The target is a bacterial DUF4258 domain-containing protein: MDIKKLRIAVKKENIEWRKHVFQRMLERNIDRADVKTVIMEGEMIENYEDDKLFPSALFFKVVNIRPLHTVVAFDKKQNKAYIITAYEPNLEMFESDYKTRKKK

The starting binder is a nanobody, numbered sequentially along its chain: QVQLVESGGGLVQPGGSLRLSCAASRSISIFDEMGWYRQAPGKERESVASHDSDGSTDYADSVKGRFTISRDNAKNTVYLQMNSLKPEDTAVYYCTTRDFDSAQRSWGQGTQVTVSS

Here is the predicted structure of the unmutated complex.
């Protein structure tokens, strides 16, 4: 994932917000500004180069004392970001750092 | 974590059809992505089809017009209708989901599809 190009695209508002993603964000009280902050200031903690359509990555940041995750896909040809998912990581699934997945 | 069980694979002649099914062991959120990948011997696993909760579908170019993905949320099941099958479609077909609230991807065990005379 080319993070510099991704962040330029996000800053320019070249972002696709899918209906079901936005609906779920509203249910979770996660707004677009939160998601943009996670991408712009957060840490890439997983890289999904083999994801369908476009490569994607998982970003993490604590925003307003909430740990938030965002998966974003990036179209390098059109410099366009696609928000795949956004959520507050669950400690049943992640270690206390909110970055490391628990083994089952 | 979700267990996925594929069925409907088998041996079929070129030009034939098969319908694959993938049942989830528990309820799948309407927000989760569901899809199909395949892997032929000695090749990398490749995406075949995907279905998101908005009803959007995506297909690999090699299967467009021949394969159709559909989803029954009430049954927690996704289907792959495969028509006009070719020997090149021979592979193990894997069902997959990605959990919206953790980004965790889950895979089925796979079902063999063999297209041969």
């Amino acid at each position: 994932m080319d993070i510099k190009k991704l962040r330029i695209a996000v800053k320019k508002e070249n972002i696709e917000w899918r209906k079901h993603v936005f609906q779920r964000m509203l249910e979770r009280n996660i707004d677009r500004a939160d998601v943009k902050t996670v991408i712009m200031e957060g840490e890439m903690i997983e890289n999904y180069e083999d994801d369908k359509l476009f490569p994607s990555a998982l970003f993490f940041k604590v925003v307003n004392i909430r740990p938030l995750h965002t998966v974003v896909a990036f179209d390098k040809k059109q410099n366009k970001a696609y928000i795949i998912t956004a959520y507050e990581p669950n400690l049943e699934m992640f270690e206390s750092d909110y970055k490391t997945r628990k083994k089952k | 974590q979700v267990q996925l069980v594929e069925s409907g694979g088998g041996l079929v002649q070129p030009g034939g059809s098969l319908r694959l099914s993938c049942a989830a062991s528990r309820s799948i959120s309407i927000f989760d992505e569901m899809g199909w990948y395949r892997q032929a011997p000695g090749k990398e696993r490749e995406s075949v089809a995907s279905h998101d909760s908005d009803g959007s579908t995506d297909y690999a170019d090699s299967v467009k017009g021949r394969f159709t993905i559909s989803r029954d949320n009430a049954k927690n099941t996704v289907y792959l209708q495969m028509n006009s099958l070719k020997p090149e479609d021979t592979a193990v077909y894997y069902c997959t989901t990605r959990d919206f609230d953790s980004a965790q991807r889950s895979w089925g065990q796979g079902t063999q599809v063999t297209v041969s005379s």

All structures and binding effects here are computer predictions rather than measurements.

## Step 1: D54E and D58Y

Q: In the binder's CDR2 loop, Asp54 touches target Lys19 and His20, and Asp58 touches target Leu53. How should the D54E/D58Y variant rank in predicted binding against the parent sequence, meaning the best design so far?

A: Above it, so both substitutions carry forward. The pose shifts: Glu54 forms a salt bridge with target Arg18 and hydrogen-bonds to the backbone of Lys19 and His20, while Tyr58 lies against target Lys52 and Leu53. Charge pairing and a broader aromatic surface could each contribute.

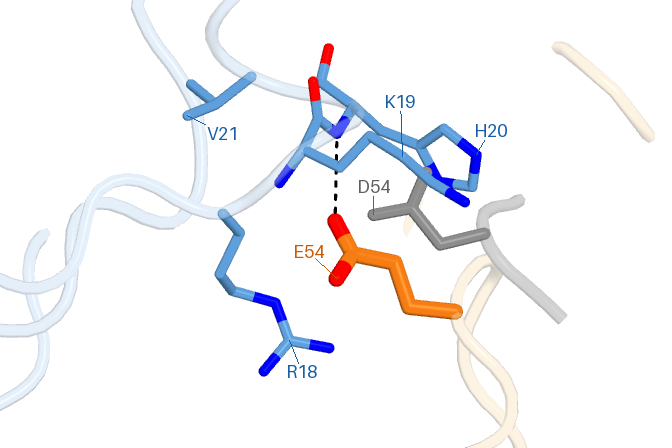
D54E near target Arg18, Lys19 and His20, with the old side chain gray, the new one orange and target residues blue. These views use one predicted model apiece and draw its polar contacts as dashes; the description keeps to bonds found in a majority of the models.

## Step 2: D52T and R105E

Q: Binder Asp52 (CDR2) pairs with target Arg18 and touches Leu53 and Phe54, while binder Arg105 (CDR3) pairs with target Asp51. How do D52T and R105E change predicted binding?

A: They erode it severely, leaving no reliable pose, and are dropped. Thr52 lacks the charge to pair with Arg18, and Glu105 would bring a negative charge toward Asp51. Either could be responsible.

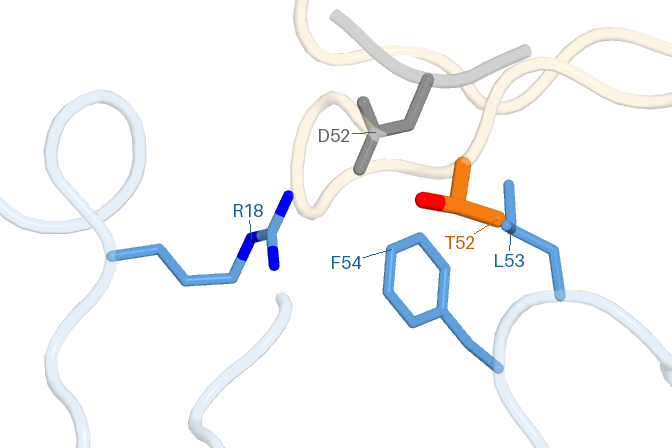
D52T laid onto the parent's pose, near target Arg18, Leu53 and Phe54.

## Step 3: Y58F and R98S

Q: Binder Tyr58 rests on target Lys52 and Leu53, and Arg98 in CDR3 forms a salt bridge with target Asp51. Are Y58F and R98S expected to increase affinity?

A: No; a large decrease is expected, and the complex cannot be modelled with confidence. Phenylalanine only removes a hydroxyl, whereas serine gives up both length and charge. That makes R98S the likelier cause, though neither is tested alone.

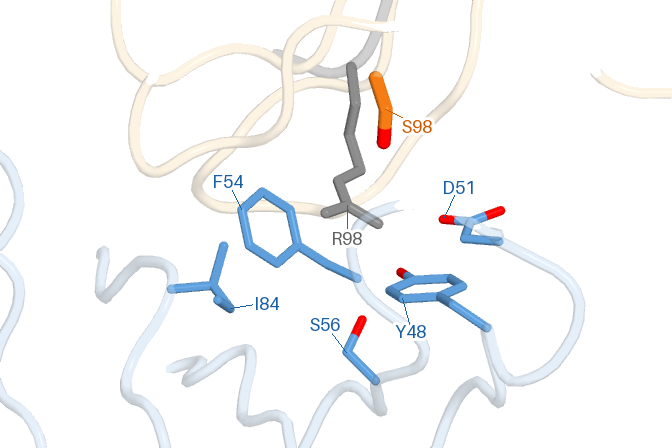
R98S laid onto the parent's pose, near target Tyr48, Asp51 and Ile84.

## Step 4: I30S

Q: Ile30, in the binder's CDR1, has no stable contact with the target. Does I30S leave predicted binding unchanged?

A: No, it goes up, and Ser30 joins the parent sequence. Serine makes no stable contact either. Elsewhere, binder Phe100 gains contact with target Val21 and Thr85, while the binder's Ser102 and Ala103 lose interactions. The contacts offer no direct explanation; the loops may settle differently.

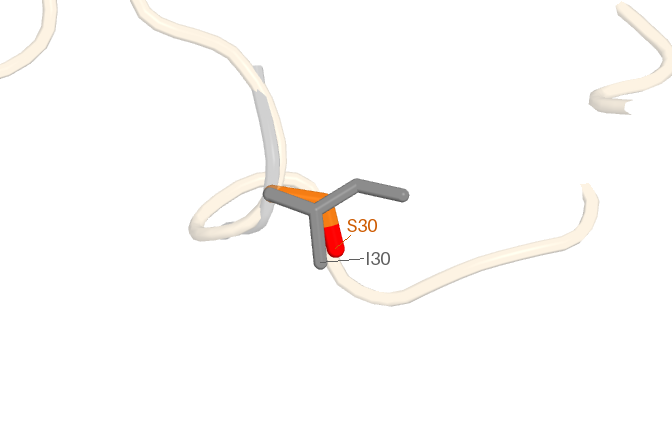
I30S, with no target residue close enough to be drawn.

## Step 5: E33R and S102D

Q: Binder Glu33 (CDR1) sits near the like-charged target Asp51, and Ser102 (CDR3) hydrogen-bonds through its backbone to target Tyr87 and Arg101. Do E33R and S102D raise, lower or preserve predicted binding?

A: They roughly preserve it, and the parent stays. Arg33 forms a salt bridge with Asp51 and hydrogen-bonds to target Ser56 and the Phe54 backbone, while Asp102 keeps the backbone bonds. Contacts lost by binder Glu54 and Phe100 may offset the better charge match.

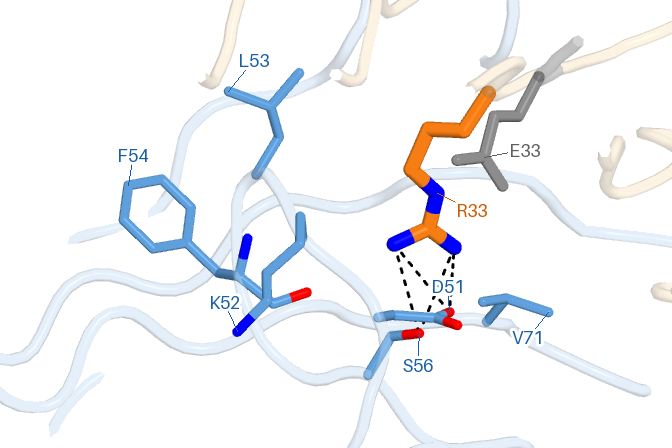
E33R near target Asp51, Phe54 and Ser56.

## Step 6: T57R and Y58K

Q: In CDR2, Thr57 only grazes target Leu53, while Tyr58 covers target Lys52 and Leu53. How does the T57R/Y58K variant stack up against the parent in predicted binding?

A: Behind it. Arg57 finds no lasting partner, Lys58 touches target Leu53 and Phe54 but not Lys52, and binder Arg98 loses its salt bridge. Added positive charge may be unwelcome beside target Lys52, and the tyrosine ring may be missed.

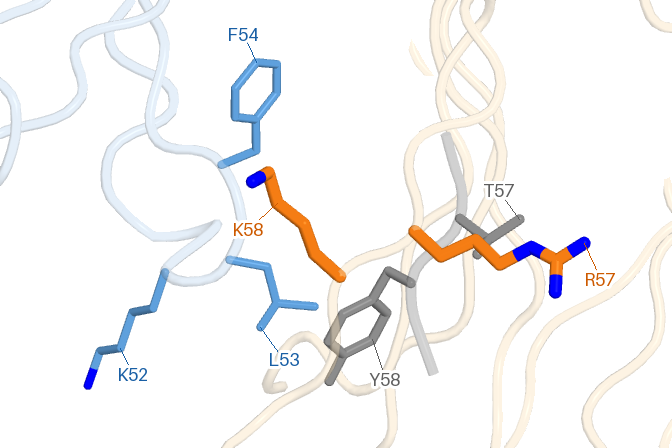
Y58K and T57R near target Lys52, Leu53 and Phe54.

## Step 7: S53H and R98W

Q: Binder Ser53 (CDR2) brushes target Arg18 and His20, and Arg98 pairs with target Asp51. Where should the S53H/R98W variant rank in predicted binding?

A: Far below the parent, with no dependable pose. Tryptophan replaces a flexible, charged chain with a rigid, bulky ring that may not fit. Histidine could also crowd its neighbors, so the cause is unresolved.

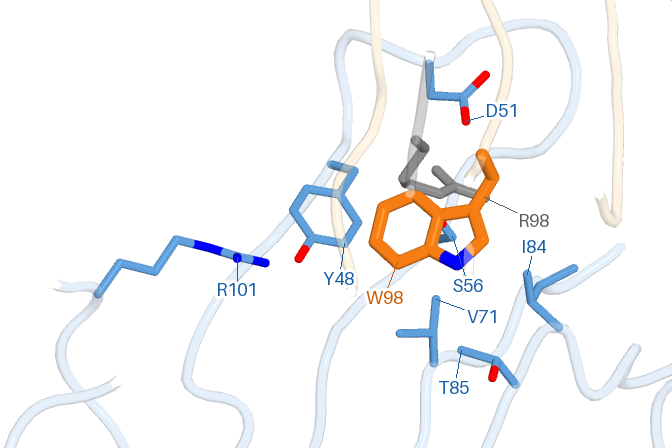
R98W near target Tyr48, Asp51 and Ile84.

## Step 8: D52I

Q: Binder Asp52 forms a salt bridge with target Arg18 and touches Leu53. What does D52I do to predicted binding?

A: It erodes binding. Ile52 sits against target Lys52 and Leu53 but no longer engages Arg18. This lone substitution suggests that hydrophobic contact is a poor trade for the acid here.

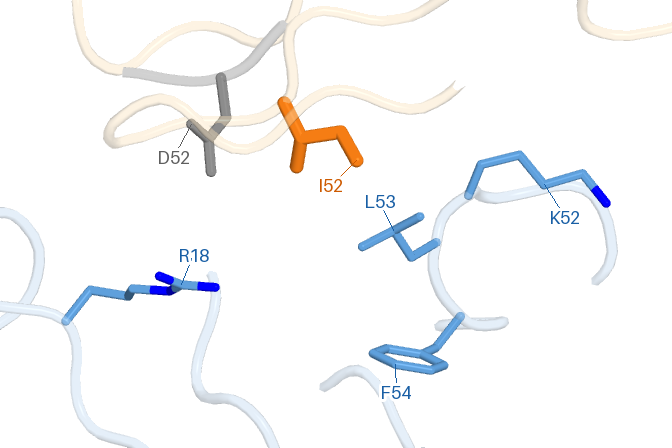
D52I near target Arg18, Lys52 and Leu53.

## Step 9: R98G and S102E

Q: Binder Arg98 pairs with target Asp51, and the Ser102 backbone bonds to target Tyr87 and Arg101. Are R98G and S102E expected to increase affinity?

A: No; a steep decrease is expected, and the pose becomes uncertain. Glycine removes the side chain and may loosen CDR3. Since position 102 accommodated an acid in step 5, suspicion leans toward R98G.

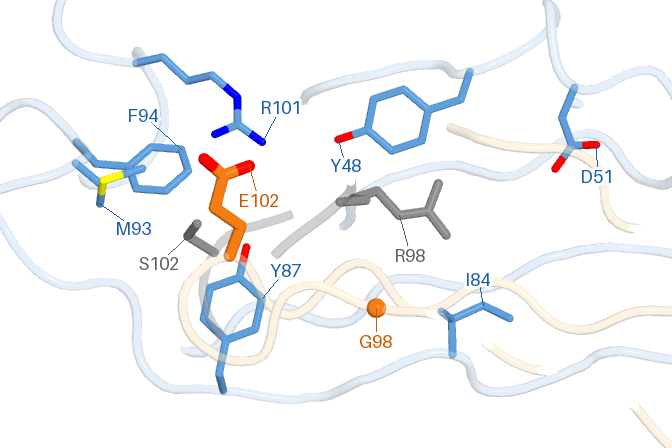
S102E and R98G near target Tyr48, Asp51, Tyr87 and Arg101.

## Step 10: E54Y and T57A

Q: Binder Glu54 pairs with target Arg18 and bonds to the Lys19 and His20 backbone, while Thr57 skims target Leu53. Do E54Y and T57A leave predicted binding unchanged?

A: No, it falls sharply. Tyr54 still touches Arg18 and His20 and bonds to the backbone of target Ile83, but the salt bridge and earlier hydrogen bonds disappear. Ala57 makes no consistent contact. Threonine contributed little contact, so losing the acid is the more plausible cause.

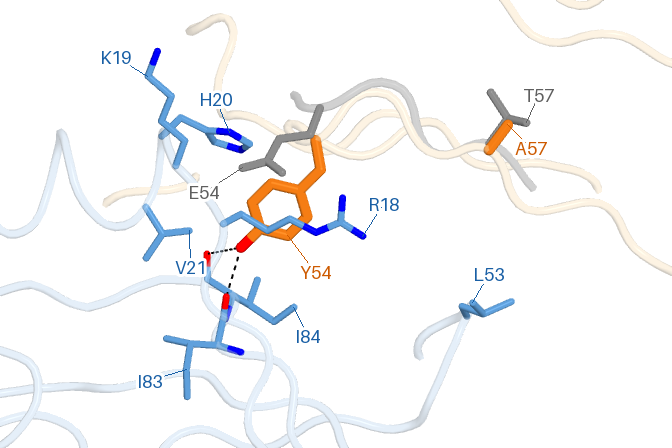
E54Y and T57A near target Arg18, His20, Leu53 and Ile83.

## Step 11: E54N and S102A

Q: Binder Glu54 engages target Arg18, Lys19 and His20, and the Ser102 backbone meets target Tyr87 and Arg101. Do E54N and S102A raise, lower or preserve predicted binding?

A: They lower it greatly, and no trustworthy pose emerges. Asparagine can hydrogen-bond but lacks the charge that suits this basic patch. Losing the serine hydroxyl may matter too.

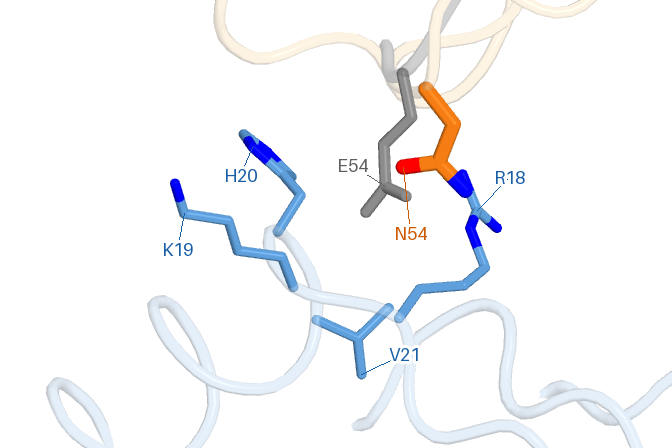
E54N laid onto the parent's pose, near target Arg18, Lys19 and His20.

## Step 12: D32V and E33R

Q: In CDR1, Asp32 lies against target Ile84, and Glu33 remains near target Asp51. How does the D32V/E33R variant compare with the parent in predicted binding?

A: It comes out ahead and becomes the parent sequence. Val32 contacts target Ile84 and Thr85, and Arg33 hydrogen-bonds to the backbone of target Lys52. Valine probably suits the nonpolar isoleucine better than an acid does, while arginine removes a likely repulsion. Their shares cannot be separated.

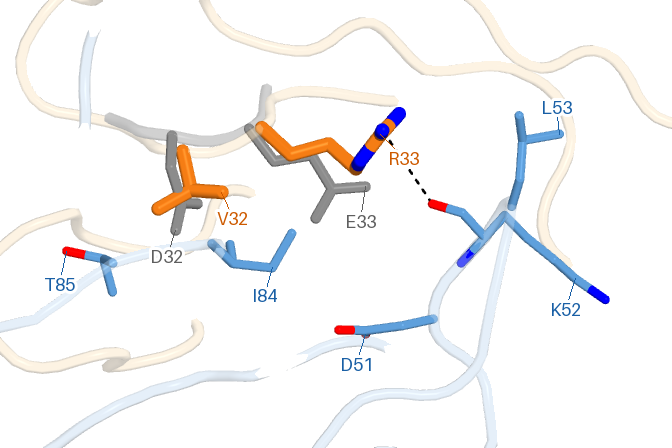
D32V and E33R near target Asp51, Lys52, Ile84 and Thr85.

## Step 13: Y58S and S102A

Q: Binder Tyr58 leans on target Lys52 and Leu53, while Ser102 bonds to target Tyr87 and Arg101 and now touches Met93. Where should the Y58S/S102A variant rank in predicted binding?

A: Far below the parent. Ala102 retains the serine's contacts, but Ser58 leaves Lys52 and hardly reaches Leu53. That points toward the missing ring, although S102A also appeared in step 11 and cannot be cleared.

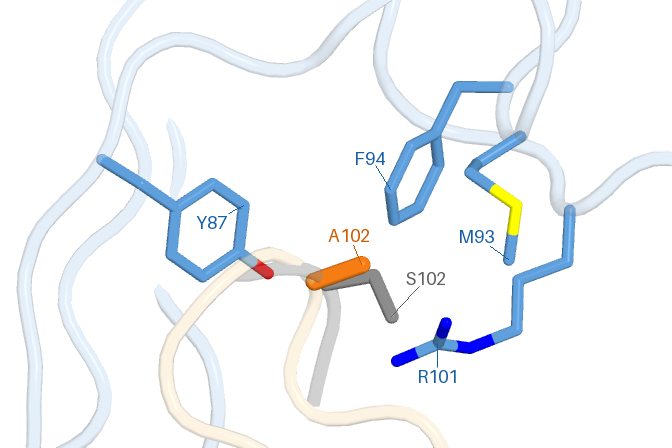
S102A near target Tyr87, Met93 and Arg101.

## Step 14: R33Q and F100L

Q: Binder Arg33 bonds to the backbone of target Lys52. Phe100 (CDR3) rests against target Arg24 and Thr85, with a backbone hydrogen bond to the latter. How do R33Q and F100L change predicted binding?

A: They leave it about as is, so the parent stays. Gln33 keeps the Lys52 bond, and Leu100 keeps the Arg24 contact and backbone bond. Neither the positive charge nor the aromatic ring appears essential.

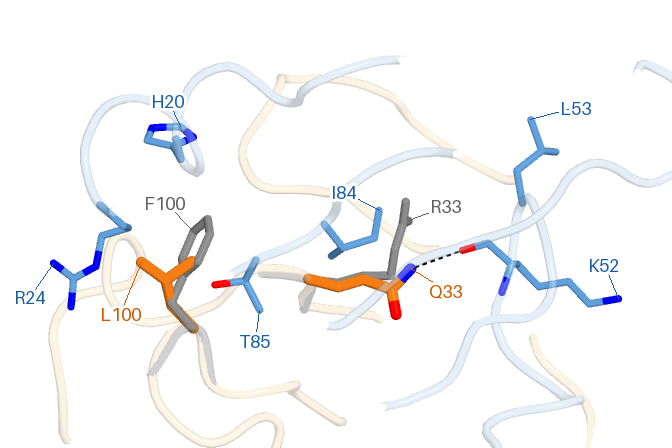
F100L and R33Q near target Arg24, Lys52 and Thr85.

## Step 15: D52W

Q: In the current parent, binder Asp52 still pairs with target Arg18. Is D52W expected to increase affinity?

A: No; a decrease is expected. Trp52 contacts target Lys52 and Ile84 and bonds to the Lys52 backbone, and binder Arg33 and Arg105 gain salt bridges. However, the Arg18 pairing goes, along with binder Glu54's bonds to the target backbone. The new contacts apparently cannot repay that disruption.

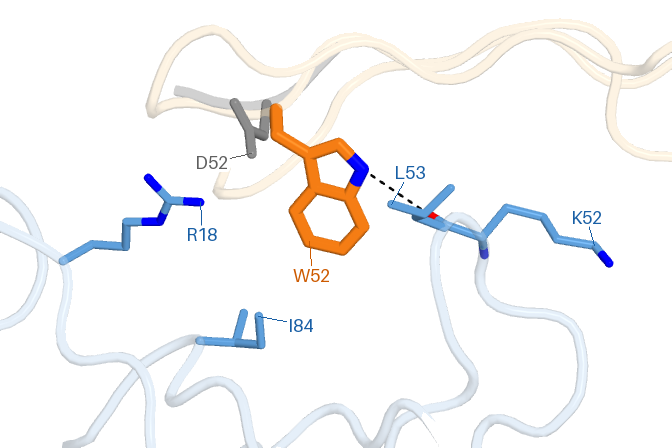
D52W near target Arg18, Lys52 and Ile84.

## Step 16: V32H and R98M

Q: Binder Val32 touches target Ile84 and Thr85, while Arg98 lies against target Tyr48 and pairs with Asp51. Do V32H and R98M leave predicted binding unchanged?

A: Yes, roughly, and the parent stays. His32 keeps Ile84 and Met98 keeps Tyr48. Binder Arg105 also loses its salt bridge to Asp51, but Arg33 forms one. Methionine's long, flexible chain may fill the space while Arg33, absent from the earlier position 98 variants, supplies the charge.

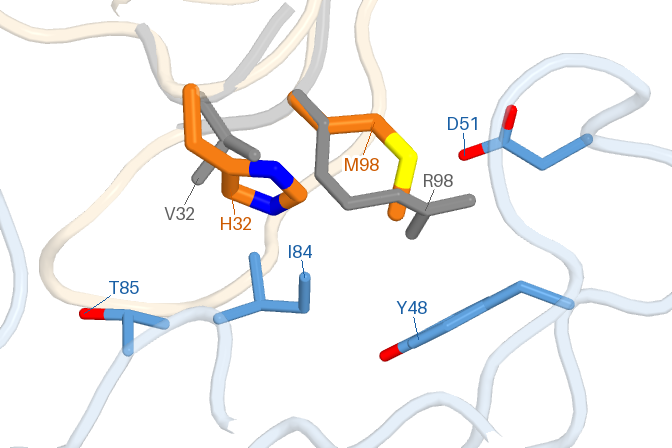
R98M and V32H near target Tyr48, Asp51, Ile84 and Thr85.

## Step 17: F100V and D101F

Q: Binder Phe100 contacts target Arg24 and Thr85, and its neighbor Asp101 forms salt bridges with target Arg24 and Arg28. Do F100V and D101F raise, lower or preserve predicted binding?

A: They lower it drastically. In a different pose, both new residues sit by target Met93 and bond through their backbones to target Arg101, with Phe101 also touching target Lys104. Losing the acid may release the loop from its site, though valine could contribute.

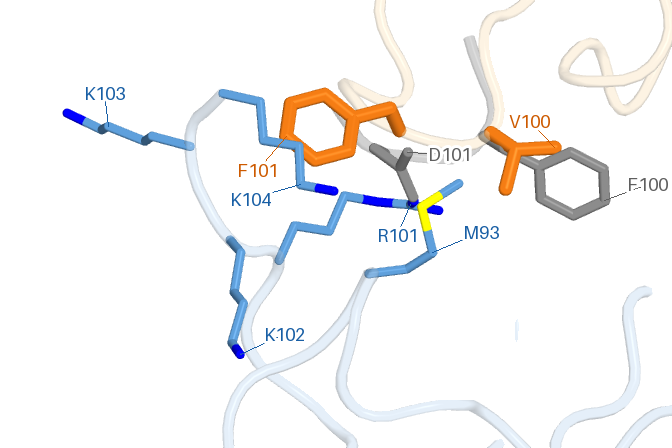
F100V and D101F, with the old binder laid onto the new pose, near target Met93, Arg101 and Lys104.

## Step 18: S30G and D101F

Q: Binder Ser30 lightly touches target Arg24, and Asp101 pairs with target Arg24 and Arg28. How does the S30G/D101F variant stack up in predicted binding?

A: Far behind the parent. Gly30 gains a backbone hydrogen bond to target His20, and Phe101 lies against the arginines without balancing their charge. With D101F common to this step and the previous one, the lost acid is the leading explanation.

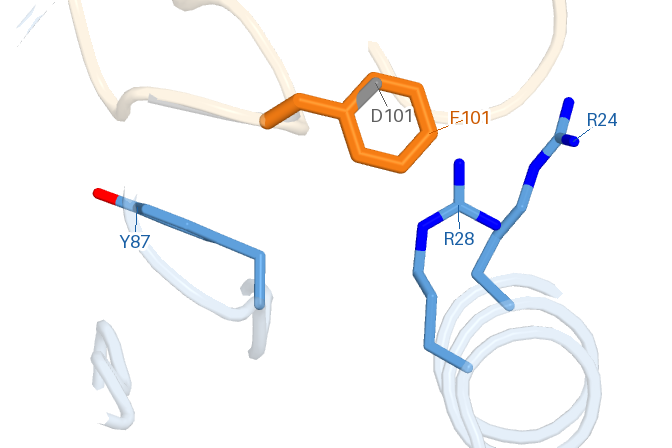
D101F near target Arg24, Arg28 and Tyr87.

## Step 19: E54D and F100Q

Q: Binder Glu54 engages target Arg18, Lys19 and His20, and Phe100 contacts target Arg24 and Thr85. Where should the E54D/F100Q variant rank in predicted binding?

A: About level with the parent, which stays. Asp54 keeps the Arg18 salt bridge but loses the backbone bonds, and binder Asp52 lets go of Arg18. Gln100 hydrogen-bonds to Arg24 and retains its backbone bond to Thr85. At position 54, charge may matter more than length.

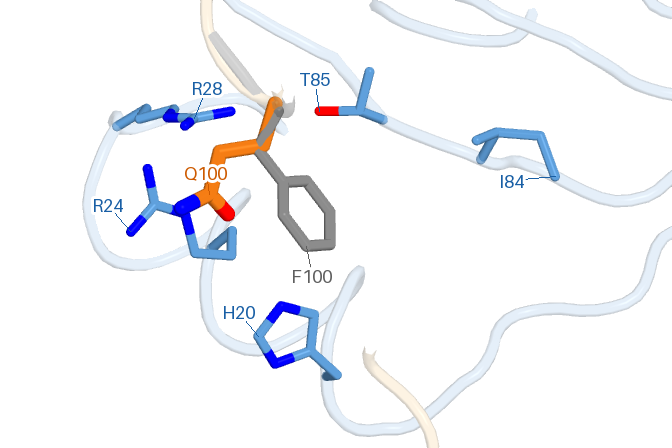
F100Q near target Arg24, Arg28 and Thr85.

## What the predictions favor

The best design comes from step 12 and carries I30S, D32V, E33R, D54E and D58Y. It has a confidently modelled interface and is predicted to bind far better than the starting nanobody.

Its sequence is: QVQLVESGGGLVQPGGSLRLSCAASRSISSFVRMGWYRQAPGKERESVASHDSEGSTYYADSVKGRFTISRDNAKNTVYLQMNSLKPEDTAVYYCTTRDFDSAQRSWGQGTQVTVSS

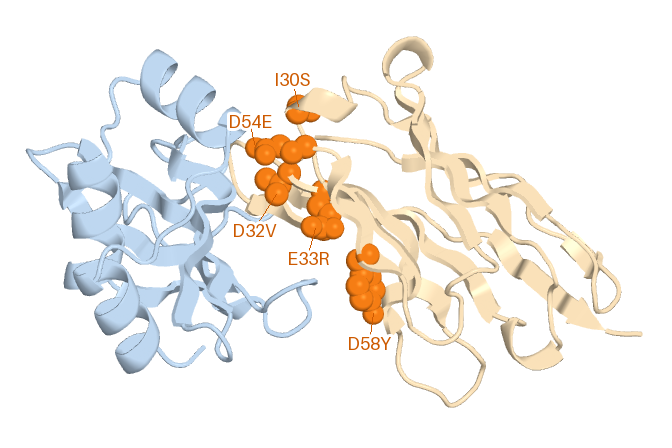
The final complex, with the target pale blue, the binder pale orange and side chains that differ from the start as orange spheres.

The predictions favor acids facing the target's arginines: Asp52 and either Glu or Asp at binder position 54 for Arg18, and Asp101 for Arg24 and Arg28. Target Asp51 appears to want positive charge nearby, supplied by binder Arg98 and Arg105. Methionine at 98 is tolerated in a variant where Arg33 takes over that pairing.

Nonpolar contact complements these charges, with binder Tyr58 against target Lys52 and Leu53, and Val32 or histidine against target Ile84. Binder position 33 accepts arginine or glutamine, and serine beats isoleucine at 30. Positions 100 and 102 hydrogen-bond through their backbones to target Thr85, Tyr87 and Arg101; phenylalanine, leucine and glutamine all fit at 100, while serine is the safest choice at 102.

The predictions argue against neutral replacements at binder positions 52, 54 and 101, an acid at 105, tiny or bulky rigid residues at 98, and giving up Tyr58. Only the warning at 52 rests on single substitutions; the others are inferred from paired changes.